The target is a TfoX N-terminal domain-containing protein from Myxococcia.

Target sequence: MERPSPETVAYYESALPDDPRSKPGQMFGHPCAYVNGNMFFGTFAQTVVARVGTERADELAAQDLRVFVPMSGRVWKEYVQVDRDEVPVERLRVLALEALEHTASLPPKAKKKAATKKAATKKAATKKAATKR

Starting minibinder sequence: GKEEALEEIKKMKKYLKKNPNEIIPKEDIEFGIARIAFVAPLPYEGRNGLAVMWDEVLESDPLPEDPTAKEAVKILDKLEKKVKKQ

Modelled complex:
Amino acid sequence: MERPSPETVAYYESALPDDPRSKPGQMFGHPCAYVNGNMFFGTFAQTVVARVGTERADELAAQDLRVFVPMSGRVWKEYVQVDRDEVPVERLRVLALEALEHTASLPPKAKKKAATKKAATKKAATKKAATKR
Amino acid sequence: GKEEALEEIKKMKKYLKKNPNEIIPKEDIEFGIARIAFVAPLPYEGRNGLAVMWDEVLESDPLPEDPTAKEAVKILDKLEKKVKKQ
């Protein structure tokens, strides 16, 4: 799996939101950023992807960006994919902010929420699960 | 190709094995597979064979939403076997 070039990493890093909800990190060694445990913005080979949501991704694709199709037969509809040579940093910053807001609205992905044998999060045993949301 | 895809699956498994009890969201596992499919495509029925095989593995043995890395490795083992058979 090809690691992003230094130029790709610099491009991605220049657009990271200055927002405390943004948690930059790595996904299998590739630079990516998370909000509430959901990836919103990241490197993908020598490109950058942003999770802007299906409706916004469709709007952008109808204009001039690419929808993200990393595997044939499966369009990752919430994402757009951008090339450094085609999309200036200023626009990437706007996309990253849009992606942060969209992805922040999604249900959180706390790894410990699988909490496992706690299973309590969905135990209908409290028949009145209403006491727990 | 095939050898490249197998090498990349092996690297992903090695990464996961470092912390076998860590919870890795299913979406991140799938993103990792997508990266491999993108850089090491396999022809299969006119499509990306890795994507098809991944879907077939998950249809038989669904990956939970919040798997442990160990559980993800087991699913990747099955994917690796399918790729080798191609």
């Amino acid at each position: 799996m090809e690691r992003p070039s230094p130029e790709t990493v610099a491009y991605y890093e220049s657009a990271l939101p200055d927002d405390p909800r943004s948690k930059p990190g790595q996904m299998f060694g590739h630079p990516c950023a998370y909000v509430n445990g959901n990836m919103f913005f990241g490197t993908f080979a020598q490109t950058v992807v942003a999770r802007v949501g299906t409706e916004r991704a469709d709007e952008l694709a109808a204009q001039d960006l690419r929808v993200f199709v990393p595997m044939s037969g499966r369009v990752w509809k919430e994402y757009v994919q951008v090339d450094r040579d085609e999309v200036p940093v200023e626009r990437l910053r706007v996309l990253a902010l849009e992606a942060l807001e969209h992805t922040a609205s999604l249900p959180p992905k706390a790894k410990k929420k699988a909490a496992t044998k706690k299973a309590a999060t969905k135990k209908a045993a409290t028949k009145k699960a209403a006491t727990k949301r | 190709g095939k050898e490249e895809a197998l090498e990349e699956i092996k690297k992903m498994k090695k990464y996961l094995k470092k912390n076998p009890n860590e919870i890795i969201p299913k979406e991140d596992i799938e993103f990792g597979i997508a990266r491999i499919a993108f850089v090491a495509p396999l022809p299969y029925e006119g499509r990306n064979g890795l994507a098809v095989m991944w879907d077939e593995v998950l249809e038989s043995d669904p990956l939970p939403e919040d798997p442990t890395a160990k559980e993800a490795v087991k699913i990747l083992d099955k994917l690796e076997k399918k790729v080798k058979k191609q």

All structures and binding outcomes described here come from computation, not from measurement.

The first mutant of the binder is F31->M + R47->Y, and the pair is predicted to be harmless, with no gain either. F31, in the binder's second helix, sits among target M27, M39, F44, V49, F68, W76 and Y79. Methionine reaches all of these except V49, so a flexible hydrophobic side chain can apparently stand in for the ring. Loop position 47 only grazes target S72 with either residue. The starting design remains the parent.

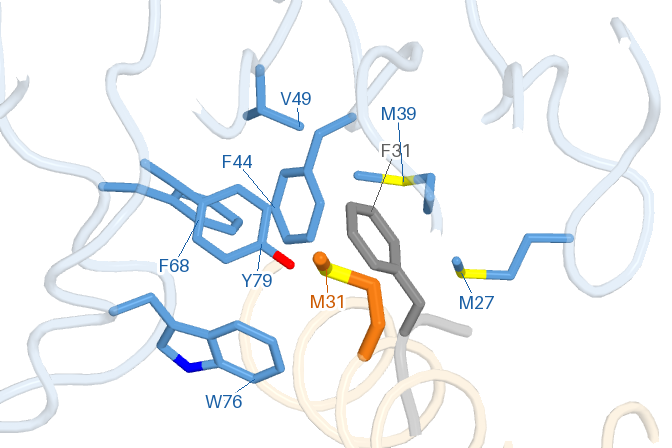
F31->M among target M27, M39, F44, V49, F68, W76 and Y79, with the old side chain gray, the new one orange and the target's residues blue. Only one of the repeated predictions is pictured each time, with dashes for its possible hydrogen bonds; some don't hold up in repeat predictions, and the text doesn't count them.

With E30->D, predicted affinity increases. The glutamate, in helix 2, only brushes target R74 and W76, whereas aspartate rests against W76. Binder M12 and I36 also gain contact with target M1. The shorter side chain may let the helix settle more closely, and this mutant becomes the parent.

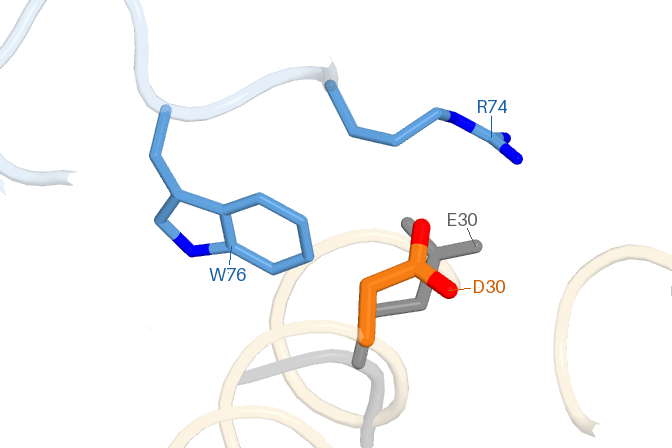
E30->D beside target R74 and W76.

I29->V + D55->Y comes out ahead in the prediction. In helix 3, D55 forms a salt bridge with target R74, and tyrosine exchanges it for packing against target M71, a suitable partner for an aromatic ring. In helix 2, valine gives up a faint contact with target F28. Binder I23 gains target K111, while binder A37 loses M71. The new packing is a plausible source of the gain, although the substitutions are not tested separately. Both are carried forward.

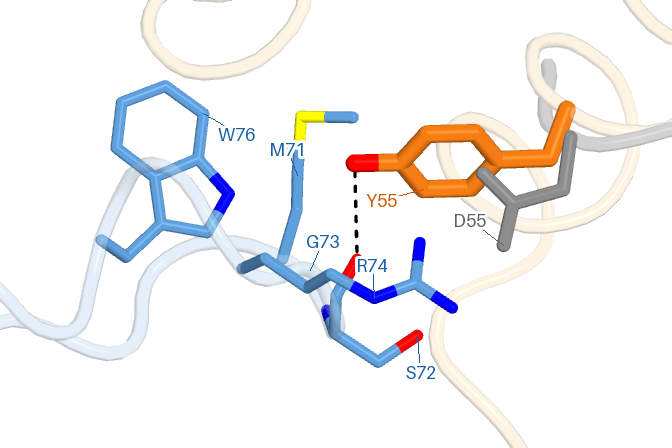
D55->Y near target M71, S72, R74 and W76.

I24->V + R35->K + F38->L outperforms the parent in silico. At helix 2 position 35, lysine keeps arginine's contacts with target M1 and F44, but hydrogen-bonds to target H30 instead of the T43 backbone. The other substitutions reduce contact: loop residue V24 lets go of target F28, and L38 only skims target E2, F44 and A45, where phenylalanine lay against the last two. Meanwhile, binder W54 reaches target M71 and binder D66 forms a salt bridge with target K109. Trimming side chains may allow a better fit elsewhere. This mutant is the new parent.

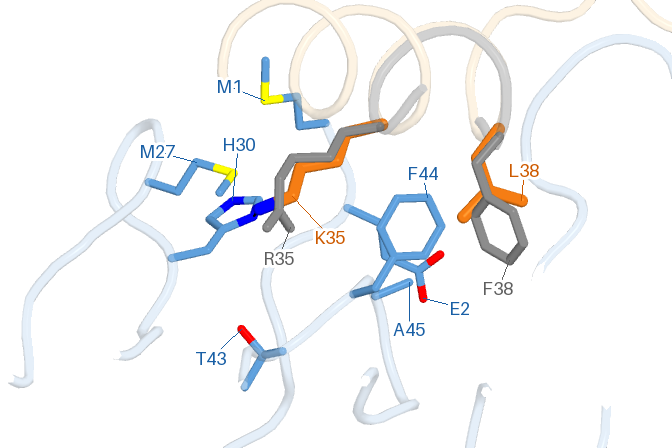
R35->K and F38->L with target M1, E2, H30, T43, F44 and A45.

D28->I + Y55->T leaves predicted affinity about the same. D28, in helix 2, touches target M27 and hydrogen-bonds to target Y34; isoleucine keeps M27 and trades Y34 for F28. T55 replaces the tyrosine's packing against target M71 and R74 with a hydrogen bond to R74. Binder E27 gains polar links to target R51 and Y79, so gains and losses may cancel. The parent is retained.

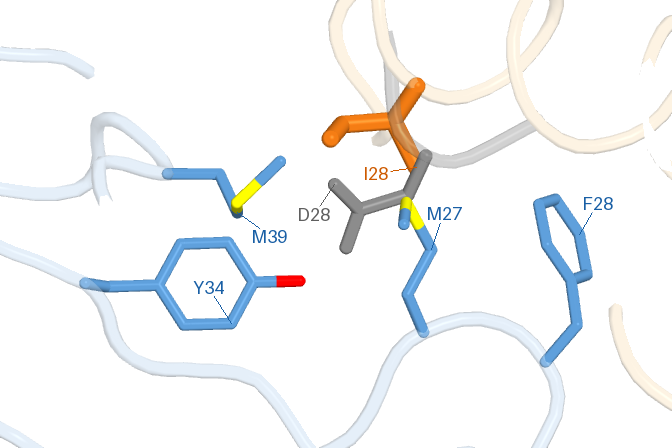
D28->I with target M27, F28, Y34 and M39.

For E8->N + I36->L + L38->F, the modelled interaction gets much weaker. Locally, little seems amiss. N8, in helix 1, keeps the glutamate's hydrogen bond to the target M1 backbone, L36 still touches M1, and F38 regains its packing against target F44 and A45. However, binder I33 and W54 lose target M71, and the salt bridge from binder D66 to target K109 disappears. Either that shift or the lost charge at position 8 could contribute, and the parent stays.

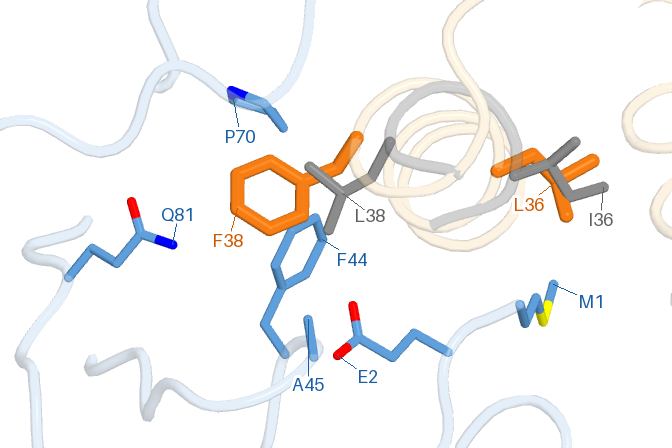
L38->F and I36->L near target M1, E2, F44 and A45.

E22->K + K35->L + A51->V falls far behind in the prediction. Loop position 22 has no stable target contact before or after, and helix 3 position 51 touches target M71 either way. L35 stays against target M1, H30 and F44 but cannot make lysine's hydrogen bond to H30. Binder D28 also loses target Y34, and binder F31 loses target V49. The missing polar tip at 35 is one possible cause, and extra bulk at 51 is another. None of the three is kept.

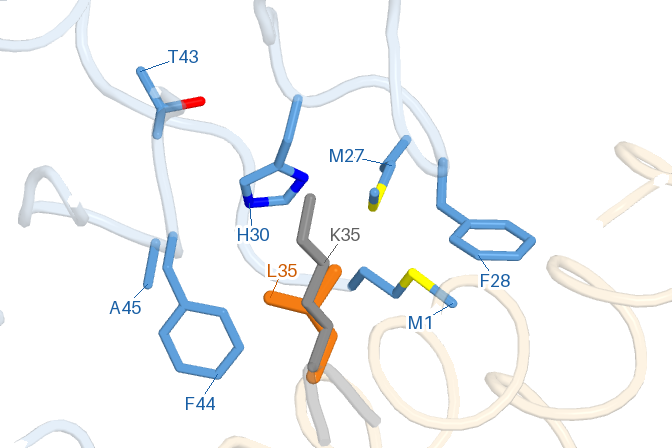
K35->L with target M1, H30, T43 and F44.

The reversion K35->R is predicted to be harmless. Arginine lies along target M1, H30 and F44 and restores the hydrogen bond to the T43 backbone. Both residues offer a long aliphatic stem and a positively charged hydrogen-bond donor, which probably makes them interchangeable. This suggests that the earlier gain from I24->V + R35->K + F38->L owes little to the lysine. The parent keeps K35.

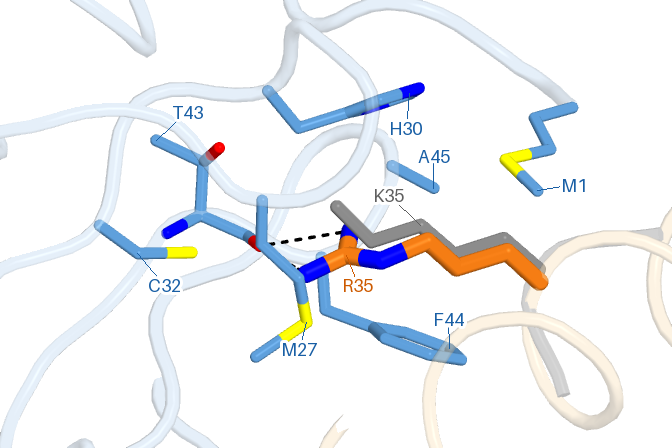
K35->R with target M1, H30, T43 and F44.

E8->R + L38->D + Y55->E underperforms badly in silico, and the binder cannot be placed reliably on the target. The mutant reverses the charge beside target M1, puts a carboxylate near target F44 and A45, and removes the ring that lies against target M71 and R74. Charges near nonpolar surface can be costly to desolvate, but without a dependable structure the cause remains open. The mutant is discarded.

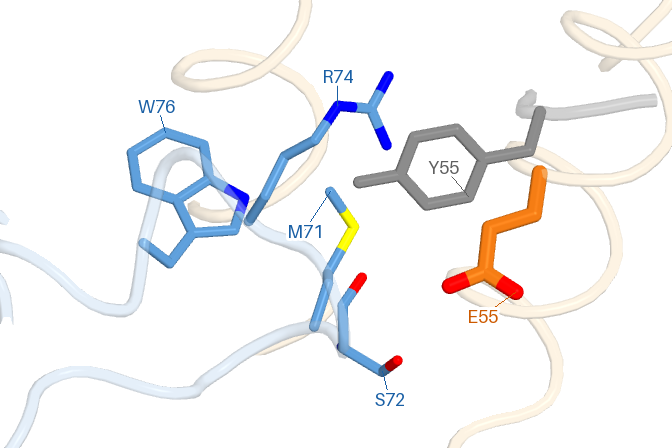
Y55->E near target M71, S72, R74 and W76.

Predicted affinity decreases sharply with E27->Y alone. In the parent, this helix 2 glutamate forms a salt bridge with target K109. Tyrosine instead hydrogen-bonds to the backbone of target G37, while binder P25 loses K109 and binder D28 loses its packing against target Y34. A neutral hydrogen bond seems a poor replacement for the charge pair, and the ring may also displace its neighbours. E27 stays.

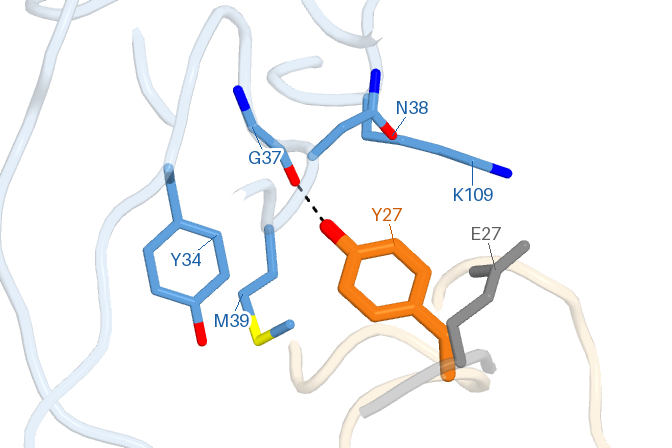
E27->Y with target Y34, G37 and K109.

K35->I + A51->L is predicted to be very harmful. Isoleucine contacts target M1, H30 and F44 without the hydrogen bond to H30, and L51 still touches target M71. The binder shifts on the target, separating its D28 from target Y34 and its D30 from target W76. As before, a nonpolar residue at 35 arrives with a larger one at 51, so their effects cannot be separated. The parent is unchanged.

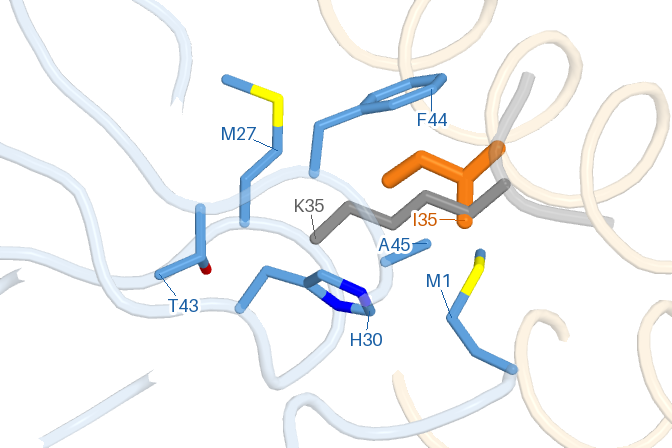
K35->I with target M1, H30, T43 and F44.

M12->L + F31->T + Y55->T comes out far behind in the prediction, with no trustworthy binding arrangement. In the parent, M12 of helix 1 covers target M1 and F28, and F31 fills the hydrophobic pocket around target F44 and W76. Small, polar threonine would probably leave that pocket underfilled. T55 is tolerated in an earlier combination, so suspicion falls mainly on positions 31 and 12. The mutant is not kept.

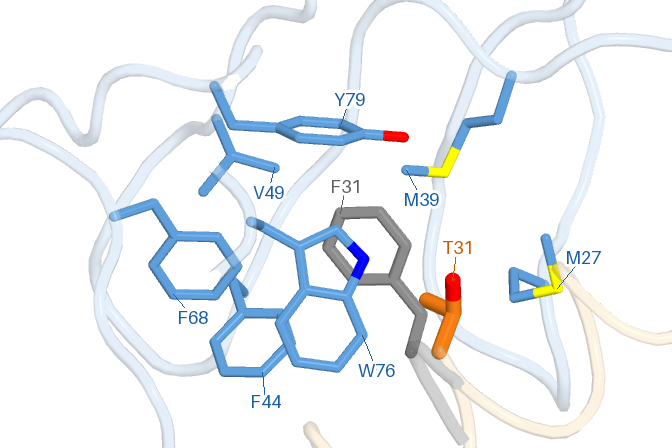
F31->T among target M27, M39, F44, V49, F68, W76 and Y79.

V29->W + F31->Y also underperforms severely in silico and yields no convincing placement. Tyrosine adds a hydroxyl to the ring that occupies the target's largely nonpolar pocket, where it may lack room or a partner. Tryptophan puts a very large side chain where valine scarcely reaches target F28. Either could obstruct the fit of helix 2, and the parent stands.

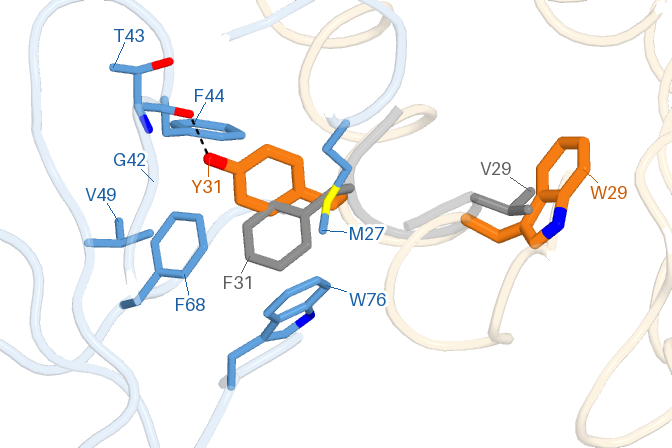
F31->Y and V29->W near target M27, F44, V49, F68 and W76.

The modelled interaction gets much weaker with K35->I + N48->F, and the binder's position becomes uncertain. The parent's hydrogen bond to target H30 is impossible for isoleucine, and a bulky ring replaces the loop asparagine next to target S72. The result fits a need for a polar tip at 35, though F48 could also be responsible. Neither is adopted.

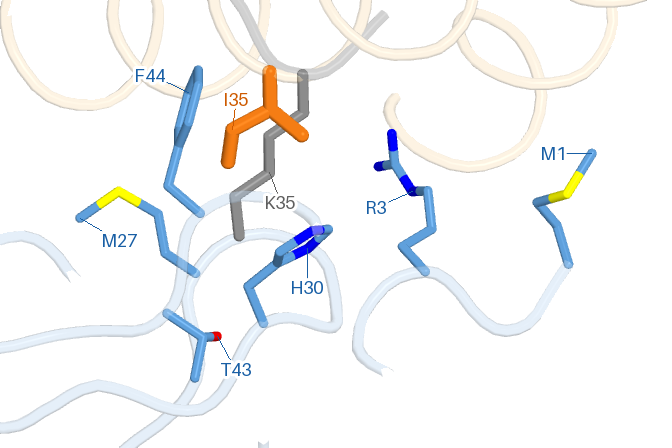
K35->I near target M1, H30, T43 and F44.

G32->M decreases predicted affinity. The helix 2 glycine lies just within reach of target M1 and F28, and methionine adds packing against target M27 and F28. In exchange, binder M12 loses target M1, binder L16 loses F28, and binder F31 loses target Y79. The new side chain probably acts as a wedge, gaining its own contacts at the expense of others. Glycine is retained.

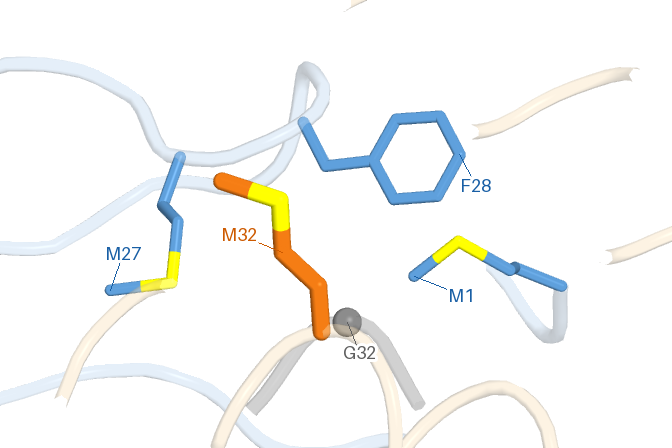
G32->M with target M1, M27 and F28.

E8->V + K35->N + D66->E lands far behind the parent in the prediction. V8 touches target M1 without the backbone hydrogen bond, and loop residue E66 loses the aspartate's salt bridge to target K109. N35 still hydrogen-bonds to target H30 and touches F44, but no longer reaches M1. Binder F31, I33 and A34 also lose contact with target Y79, M71 and W76, respectively. Keeping the H30 bond is evidently not enough to rescue this combination, and the parent stays.

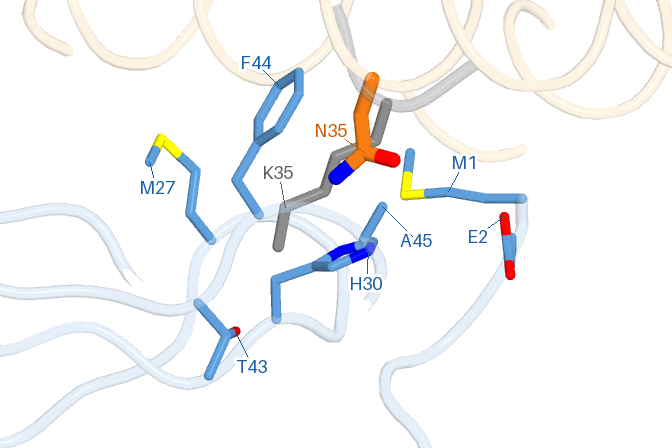
K35->N with target M1, H30, T43 and F44.

With D30->H + D66->Q, the modelled interaction is essentially unchanged. Histidine rests against target W76 as aspartate does. Glutamine gives up the salt bridge but stays against target K109 and hydrogen-bonds to the backbone of target A110. Neither position appears to require a negative charge, provided contact is maintained. With nothing gained, the parent keeps both aspartates.

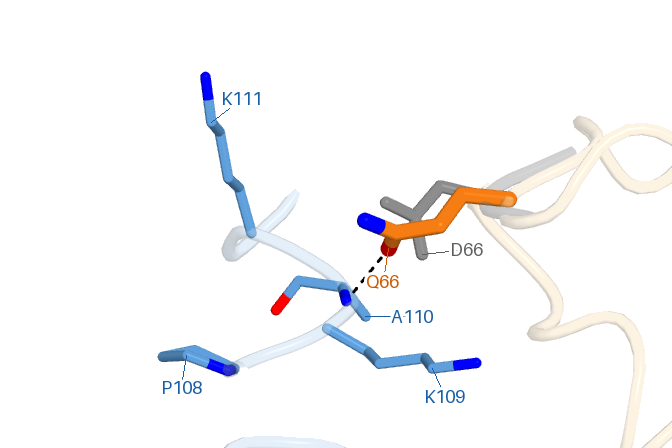
D66->Q beside target P108, K109, A110 and K111.

E8->I on its own is predicted to be strongly harmful. Isoleucine touches target M1 but cannot hydrogen-bond to its backbone. Every mutant that replaces E8 fares very poorly, including the one whose asparagine keeps that bond, although only this one isolates the position. The carboxylate itself may therefore matter, perhaps because M1 carries the positively charged amino terminus of the modelled target chain. E8 is kept.

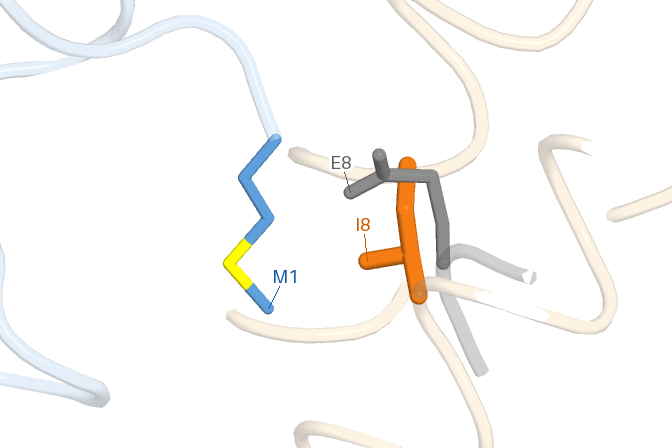
E8->I next to target M1.

M12->T + F31->L greatly decreases predicted affinity, and no reliable complex emerges. Threonine offers less nonpolar surface to target M1 and F28 than methionine does. Leucine is hydrophobic, but it lacks both the broad ring of phenylalanine and the flexible reach of methionine, so it may fit the target's pocket poorly. The loss cannot be assigned to either substitution alone, and the parent is retained.

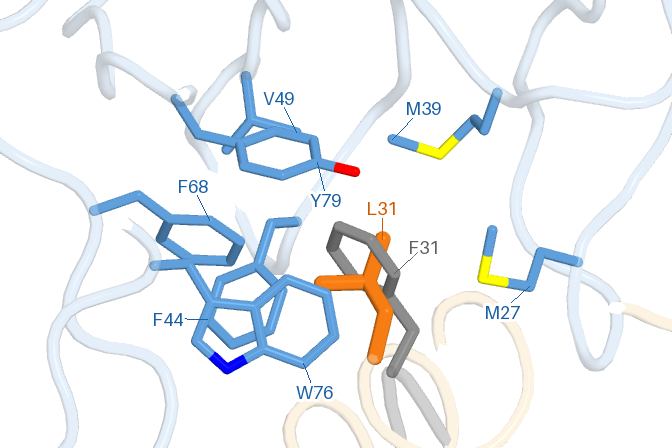
F31->L among target M27, M39, F44, V49, F68, W76 and Y79.

The best design overall is thus the surviving parent, which carries I24->V + I29->V + E30->D + R35->K + F38->L + D55->Y. It comes out far ahead of the starting design in the prediction, and its interface is modelled with confidence.

Final sequence: GKEEALEEIKKMKKYLKKNPNEIVPKEDVDFGIAKIALVAPLPYEGRNGLAVMWYEVLESDPLPEDPTAKEAVKILDKLEKKVKKQ

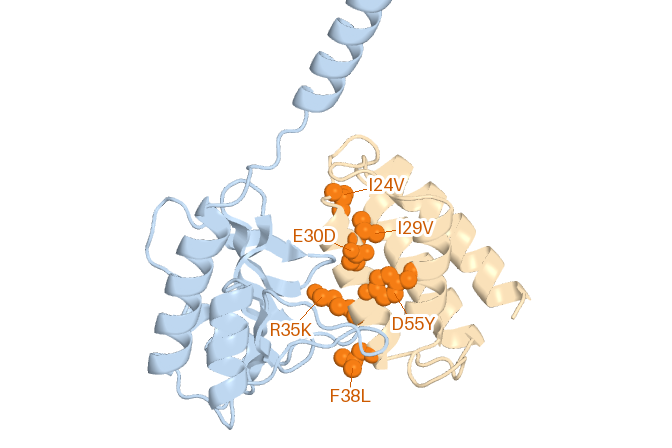
The final complex, with the target pale blue, the binder pale orange and the side chains that differ from the start shown as orange spheres.

Against this target, the predictions favor a binder built around helix 2, with a large hydrophobic side chain at position 31 in the pocket formed by target M27, M39, F44, V49, F68, W76 and Y79. Phenylalanine serves and methionine appears acceptable, whereas threonine, tyrosine and leucine occur only in combinations that fare very poorly. Nearby, the favored design keeps its side chains compact: glycine at 32, alanine at 34 and aspartate rather than glutamate at 30, where histidine also seems tolerated.

Around this core, the predictions favor glutamate at binder position 8 for the target M1 backbone, glutamate at 27 for target K109, and lysine or arginine at 35, lying along target F44 and donating a hydrogen bond to H30 or T43. Binder M12, Y15 and L16 cover target F28, while I33, A51, W54 and Y55 surround target M71. Binder positions 28, 55 and 66 allow some exchange of contacts.

The clearest things to avoid, each predicted to be harmful on its own, are isoleucine at 8, tyrosine at 27 and methionine at 32. Evidence from combined substitutions also argues against short or nonpolar residues at 35, replacement of M12, and added bulk at 29, 38, 48 or 51. In these predictions, a new contact is of little value if making it disturbs the fit of the residues around it.